# Shaping a helical minibinder for a PilZ domain protein

A protein surface that mixes oily side chains with charges and exposed backbone poses a chemical problem: a binder must cover the nonpolar parts without burying polar groups that have no partner. The site on this target, a PilZ domain-containing protein from Sphingomonas, is such a mixture. A loop bearing methionine, tryptophan and proline lies near an arginine and a short helix.

All structures and binding outcomes here come from computation, and none has been measured.

Target sequence: MRGDRRGLKITQGVDRREAMRWPVSIAVAVKESRFCFQDVRLVEISRLGCRLETGFLLELGMETVLRLPGFKPLPAKVVWSNRAAAGLQFLAPLHPGVVTHIISLPTPEQQASYRPLSEPG

Starting binder, 72 residues: LRPLTDREARRAQRRFIALVRAFRFAENAGDRRAMRRITRRMKRIFERIKPRASPDMVAEVRFMIAFMESQQ

In silico complex, binder last:
């Protein structure tokens, strides 16, 4: 077994420095193509990137956008993908406060059972 | 100075996430007493692990606590 992660990190210019990776479960959308966003699950978030459960392949090296409820779109690049999941690297590192806000978002379970409380009482 | 093991760090992360989410739930419910209680618990856990936690964890948990305090 070889340390090919280290070699790929160097040759692809991907910064794999350790940032805290926070496990989450959040419904998000990722731009799959020029014209198409797909609903996926965000399962890990850090200041440098994220991991998605997709169920489809994303094009390696593609610049894409991650959309979360209540946030400006987050530009990213696809750094790996298989049929189940994909790893994205953000084009600019996120501020830790942004990561905190993302972590605080409701889970899909909470969203499905939790009606908005926009009406009084 | 022994750093947290990977297992310990993941356990701490799950606890911090759960507390941030519980705080958000209390905030949405207007439960200020719960908000204060959750914030105190977050700080207590943070102080206990801080000497062994990575710089990135310390910085990010500080932002979580600041977020929670700013809502009060």
């Amino acid at each position: 077994m070889r340390g090919d992660r280290r070699g790929l990190k160097i040759t692809q210019g991907v910064d794999r420095r350790e940032a805290m990776r926070w496990p989450v479960s959040i419904a998000v959308a990722v731009k799959e193509s020029r014209f198409c966003f797909q609903d996926v699950r965000l399962v890990e978030i850090s200041r440098l990137g994220c991991r998605l459960e997709t169920g489809f392949l994303l094009e390696l090296g593609m610049e894409t956008v991650l959309r979360l409820p209540g946030f400006k779109p987050l530009p990213a690049k696809v750094v790996w993908s298989n049929r189940a999941a994909a790893g994205l690297q953000f084009l600019a590192p996120l501020h830790p406060g942004v990561v905190t806000h993302i972590i605080s978002l409701p889970t899909p379970e909470q969203q499905a059972s939790y009606r908005p409380l926009s009406e009084p009482g | 100075l022994r750093p947290l093991t990977d297992r310990e760090a993941r356990r701490a992360q799950r606890r911090f996430i759960a507390l941030v989410r519980a705080f958000r739930f209390a905030e949405n419910a207007g439960d200020r007493r719960a908000m204060r209680r959750i914030t105190r618990r977050m700080k207590r856990i943070f102080e206990r692990i801080k000497p062994r936690a990575s710089p990135d964890m310390v910085a990010e948990v500080r932002f979580m606590i600041a977020f929670m305090e700013s809502q009060q």

The binder faces the site with helices 1 and 3. Each candidate is made from and compared with the reference, the best design so far, which is initially the starting binder.

## Q13M+F63H

Problem: Binder Q13, in helix 1, touches target M20 and W22 and hydrogen-bonds to the target's R21 backbone. Binder F63, in helix 3, meets target H95 and P96. How do methionine and histidine fare in their places?

Solution: The pair is predicted to weaken binding and is dropped. No reliable pose emerges, but methionine's side chain cannot replace glutamine's hydrogen bond, which may contribute.

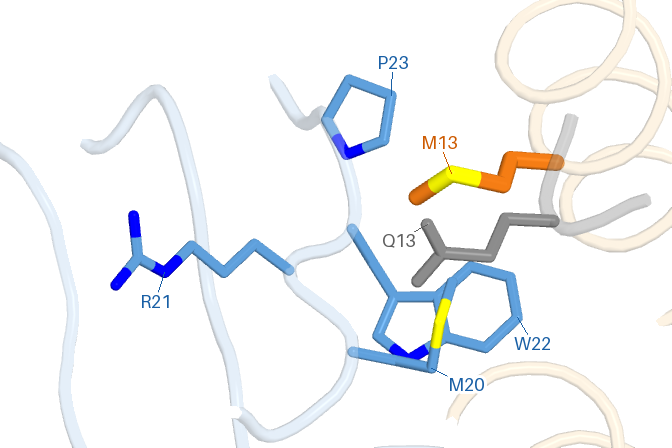
Q13M beside target M20, R21, W22 and P23, with the old side chain gray, the new one orange and target residues blue. Here and below, any dashes link polar atoms that lie close in one sampled model; a bond that most other predictions lack is treated as absent in the text.

## F16R+F67H

Problem: Binder F16, in helix 1, rests against target W22, while binder F67, in helix 3, covers target T100 and H101. What happens when both become more polar?

Solution: The result is a large predicted loss, and the reference stands. The binder's placement is uncertain, though giving up nonpolar packing on both helices is a plausible cause.

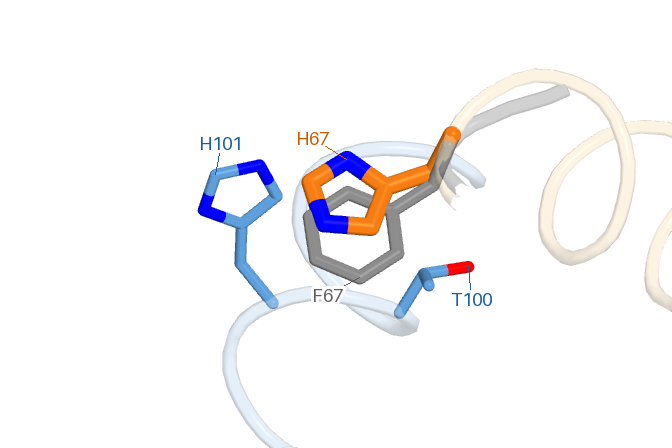
F67H laid onto the earlier pose, near target T100 and H101.

## Q13M+F25I+N28I

Problem: In helix 1, binder Q13 bonds to the target's R21 backbone, binder F25 grazes target Y114, and binder N28 has no lasting partner. Do aliphatic and thioether side chains suit these positions?

Solution: The calculation strongly disfavors this candidate, which is set aside without a dependable pose. Glutamine's hydrogen bond is again a suspect, but Q13M is not tested alone.

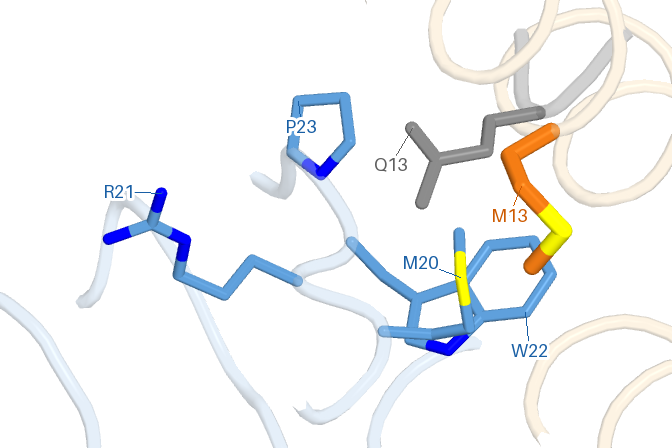
Q13M overlaid on the earlier pose, with target M20, R21, W22 and P23.

## D56N+E60R

Problem: Binder D56 and E60, in helix 3, contact target M20 and form salt bridges with target R47. E60 also hydrogen-bonds to target W22. What follows from neutralizing one charge and reversing the other?

Solution: Binding is predicted to weaken, so both acids stay. The geometry is unresolved, but the new arginine probably repels target R47, and its side chain cannot accept a hydrogen bond from tryptophan.

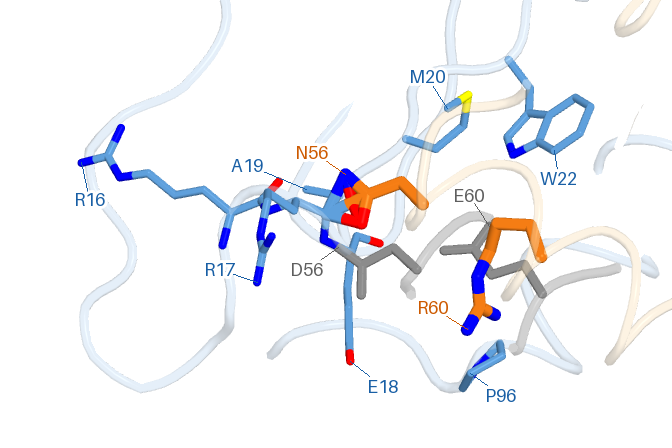
D56N+E60R near target residues including E18, A19, M20 and W22.

## R24E+F25Q+F67L

Problem: Binder R24, in helix 1, hydrogen-bonds to the side chain and backbone of target S104. Binder F25 brushes target Y114, and binder F67 lies on target T100 and H101. How does a charge reversal fare alongside the removal of both rings?

Solution: It is computed to be highly unfavorable and is not kept. The model settles on no clear arrangement. One possible cost is that glutamate cannot donate hydrogen bonds as arginine does.

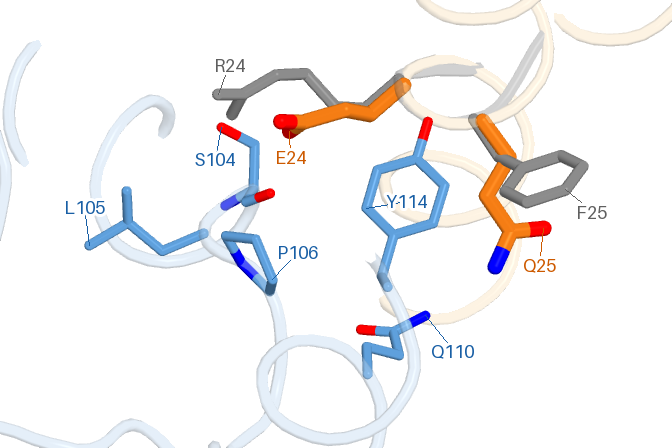
R24E+F25Q placed on the earlier pose, near target S104, Q110 and Y114.

## D56N+V61I+M64S

Problem: Along helix 3, binder D56 pairs with target R47, binder V61 skims target W22, and binder M64 sits against target W22 and T100. What do an amide, a larger branched chain and a small alcohol do here?

Solution: Together they bring a large predicted loss, leaving the reference in place. With no trustworthy pose, the reason is conjecture: serine may leave a gap beside the tryptophan, while asparagine gives up a charge attraction.

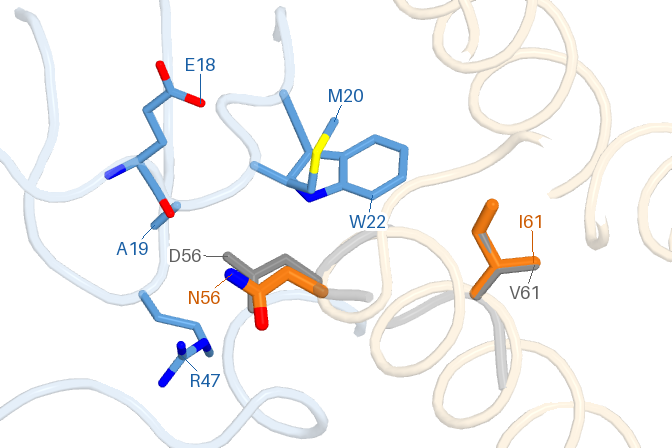
D56N+V61I superimposed on the earlier pose, with target M20, W22 and R47.

## F16W+D56E

Problem: Binder F16 contacts target W22, and binder D56 contacts target M20 and R47. What if each grows but keeps its chemical class?

Solution: Predicted binding is about the same, and the reference is retained. Binder W16 still meets target W22. Binder E56 touches target E18 instead of making the salt bridge, and binder R24 loses a hydrogen bond to target S104. Keeping a ring and an acid may be enough, or opposing effects may cancel.

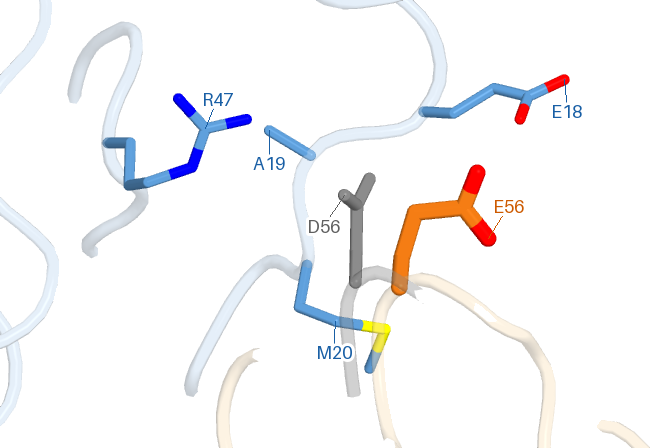
D56E among target E18, A19, M20 and R47.

## I17K+R24Q

Problem: Binder I17, in helix 1, nestles among target W22, P23 and I103, while binder R24 bonds to target S104. What comes of moving the positive charge from position 24 to 17?

Solution: This is predicted to weaken binding greatly, and neither change is kept. No credible pose is available, but placing lysine's charge in a nonpolar hollow, away from water, is likely to be costly.

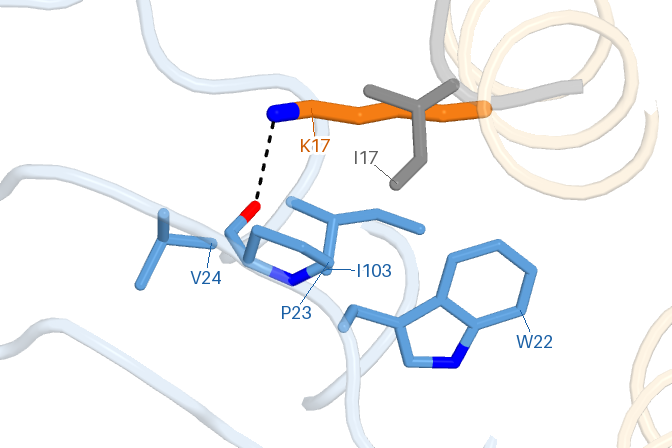
I17K beside target W22, P23, V24 and I103.

## V20L+M57F

Problem: Binder V20, in helix 1, touches target S104, and binder M57, in helix 3, touches target M20. How does the site respond to bulkier nonpolar residues?

Solution: The pair is predicted to strengthen binding and becomes the reference. Binder L20 reaches target T100 and I103 as well as S104, while binder F57 spans target M20 and W22. Both seem to fill spare room without giving up existing partners, though their contributions cannot be separated.

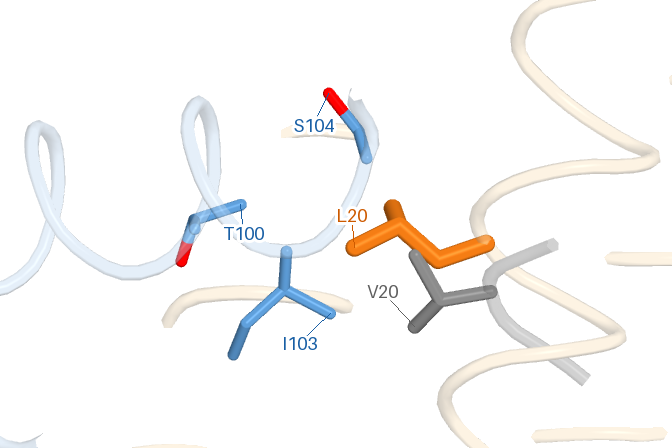
V20L with target T100, I103 and S104.

## F25Y+D31R

Problem: In the new reference, neither binder F25 nor the binder's loop residue D31 holds a persistent target contact. Does adding a hydroxyl and reversing a charge matter?

Solution: The calculation finds essentially no difference, so the changes are not adopted. Binder Y25 only grazes target L117, binder R31 finds no partner, and binder F67 slips off target H101. The changed positions are probably too peripheral to matter much here.

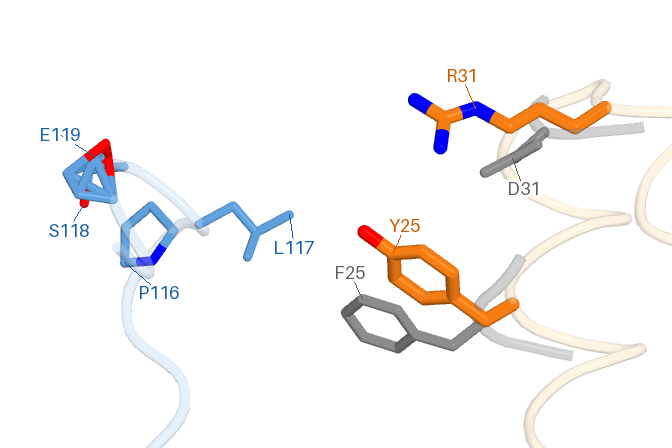
F25Y+D31R with target P116, L117, S118 and E119.

## I17L+V61F

Problem: Binder I17 fits against target W22, P23 and I103, and binder V61 lightly touches that same tryptophan. What is the effect of an isomer at 17 and a ring at 61?

Solution: A predicted loss results, and the reference holds. Binder L17 keeps isoleucine's partners, but binder F61 only brushes target M20 and W22, and binder F57 loses its contact with W22. The added ring may displace its neighbor without replacing that packing.

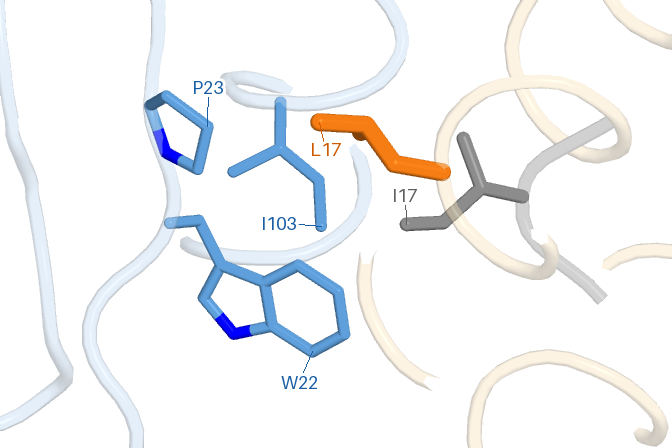
I17L against target W22, P23 and I103.

## V61K+F67R

Problem: Binder V61 borders target W22, and binder F67 lies over target T100 and H101. How do positive charges fare on this face of helix 3?

Solution: They are strongly disfavored by the calculation and are discarded. The complex cannot be modelled with confidence, but both charges would probably have to shed water without an acidic target partner to compensate.

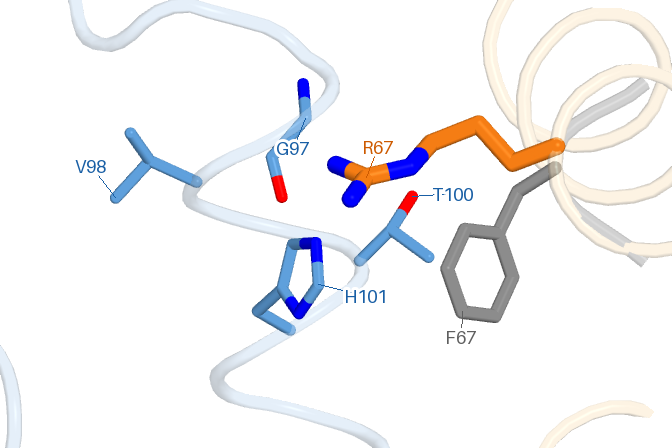
F67R set onto the earlier pose, beside target G97, V98, T100 and H101.

## F16L+I17W

Problem: Binder F16 makes only glancing contact with target W22 in this reference, while binder I17 meets target W22, P23 and I103. What happens when the aromatic bulk moves along by one residue?

Solution: The predicted loss is large, and the candidate is dropped. The binder shifts, its L16 disengages, and its W17 touches target W22 and bonds to the target's P23 backbone but misses I103. Binder R24 loses its bond to target S104, and binder F57 leaves target W22. Tryptophan may be too large for the hollow.

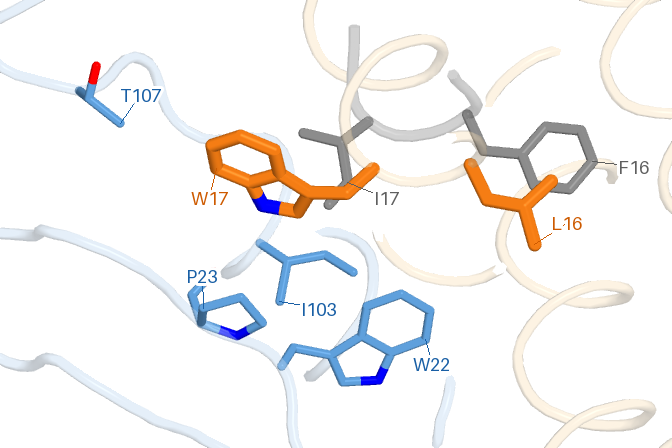
F16L+I17W near target W22, P23, I103 and T107.

## Q13Y+F25I+M64I

Problem: Binder Q13 bonds to the target's R21 backbone amid target M20, W22 and P23. Binder M64 touches target W22, and binder F25 has no regular partner. How do a tyrosine and two isoleucines fare?

Solution: The combination is computed to be very unfavorable and is not carried forward. In a shifted pose, binder I25, N28 and A29 gain contacts around target Q111 and Y114. However, binder Y13 lacks the backbone bond, binder F57 and I64 miss target W22, and binder E60 no longer hydrogen-bonds to it. Gains at the edge apparently do not repay losses at the center.

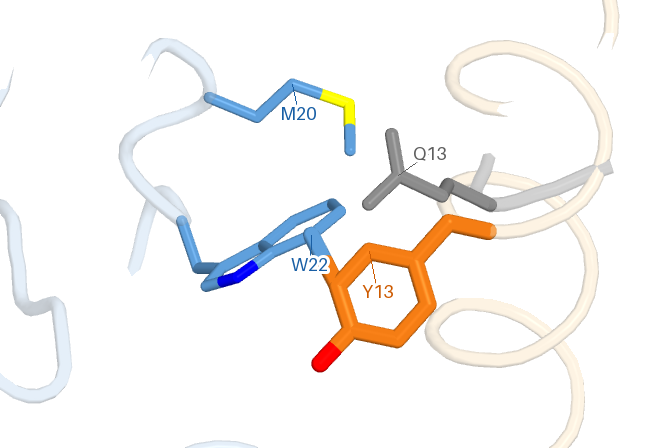
Q13Y near target M20 and W22, with the old binder laid onto the new pose.

## R24W+F25W+D31S

Problem: Binder R24 lies against target S104 and hydrogen-bonds to it, while binder F25 and D31 lack stable contacts. What do adjacent tryptophans and a loop serine bring?

Solution: They are predicted to weaken binding, so the reference remains. Binder W24 merely skims target S104, binder W25 grazes target Q110, and binder S31 stays unengaged. The rings seem to offer too little packing to replace arginine's polar contact.

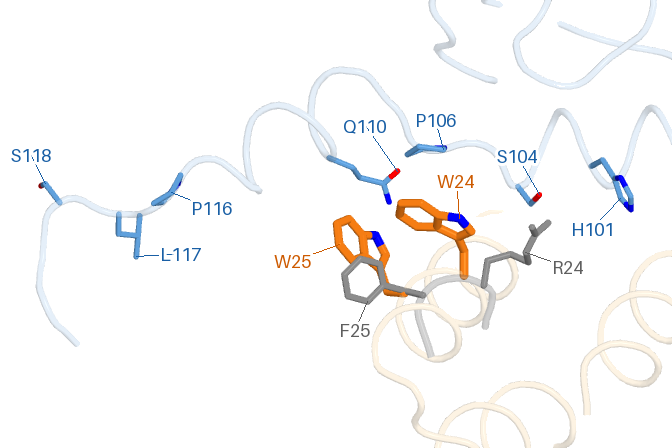
R24W+F25W with target residues including H101, S104, P106 and Q110.

## A22E+D31N+F57V

Problem: Binder A22, in helix 1, and D31 have no consistent target partners, while binder F57 spans target M20 and W22. What follows from relocating a negative charge and shrinking position 57?

Solution: The calculation disfavors this heavily, and nothing is kept. Binder V57 reaches target M20 but not W22, and binder L20 loses target S104. The missing ring is a likely cause, although the other changes may contribute.

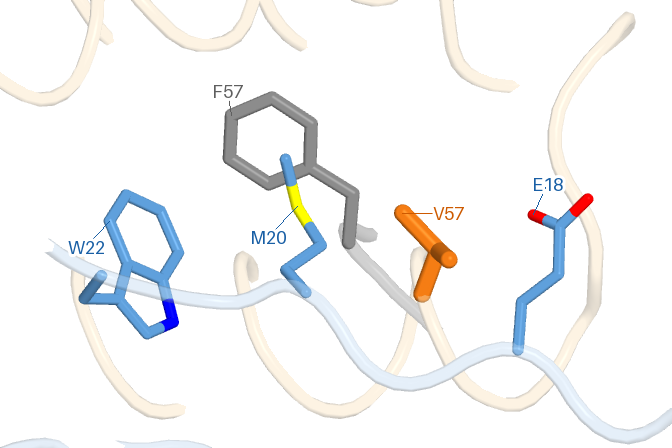
F57V beside target E18, M20 and W22.

## R10A+E60D+F63H

Problem: Binder R10, in helix 1, makes no sustained target contact. Binder E60 hydrogen-bonds to target W22 and pairs with target R47, and binder F63 covers target P96, G97 and T100. How do smaller side chains fare at these positions?

Solution: They give a predicted gain, and this candidate becomes the reference. Binder D60 keeps the packing and hydrogen bond with target W22 but loses the salt bridge. Binder H63 touches only target P96, and binder A10 remains unengaged. These contacts do not explain the gain. F63H also appears in the disfavored Q13M+F63H, so its own effect is unknown.

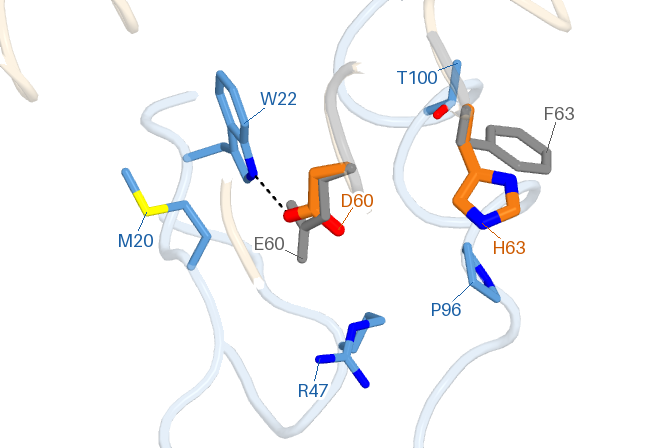
E60D+F63H near target M20, W22, R47, P96 and T100, with the old binder laid onto the new pose.

## V20L+M57F+R10A+E60D+F63H

The best design overall carries these five changes. The calculation favors it strongly over the start, and its interface is predicted with confidence.

Final binder: LRPLTDREAARAQRRFIALLRAFRFAENAGDRRAMRRITRRMKRIFERIKPRASPDFVADVRHMIAFMESQQ

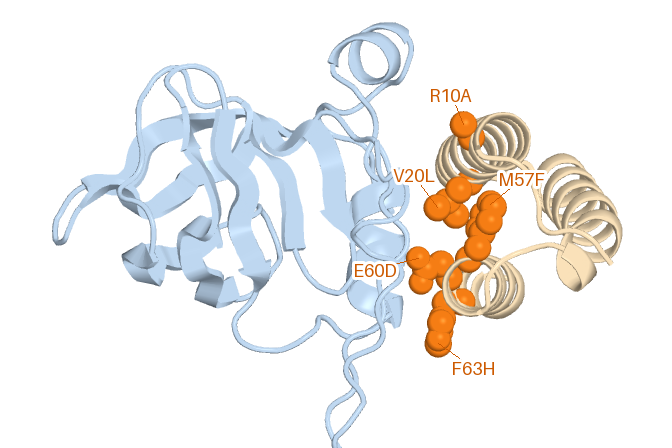
The whole final complex, with the target pale blue, the binder pale orange and side chains that differ from the start as orange spheres.

## What this target wants from a binder

The predictions favor close nonpolar packing around target W22, supplied by binder F16, I17, F57, V61 and M64. An aromatic ring suits positions 16 and 57, a medium branched chain suits 17, and a small one suits 61. Against the target helix, binder L20 covers I103 and S104, and binder F67 covers T100 and H101. Binder H63 rests on target P96.

Around this core, the favored designs keep specific polar partners. Binder Q13 bonds to the backbone of target R21, the binder's own R21 to the backbone of target I103, and binder R24 to target S104. Acids suit binder positions 56 and 60: in the final model, D56 pairs with target R47 and D60 accepts a hydrogen bond from target W22.

Because every candidate combines changes, these preferences are inferences. The predictions argue against positive charges at binder positions 16, 17, 60, 61 and 67, large rings at 17 or 61, small side chains at 57 or 64, and contacts won at the rim at the expense of those around target W22.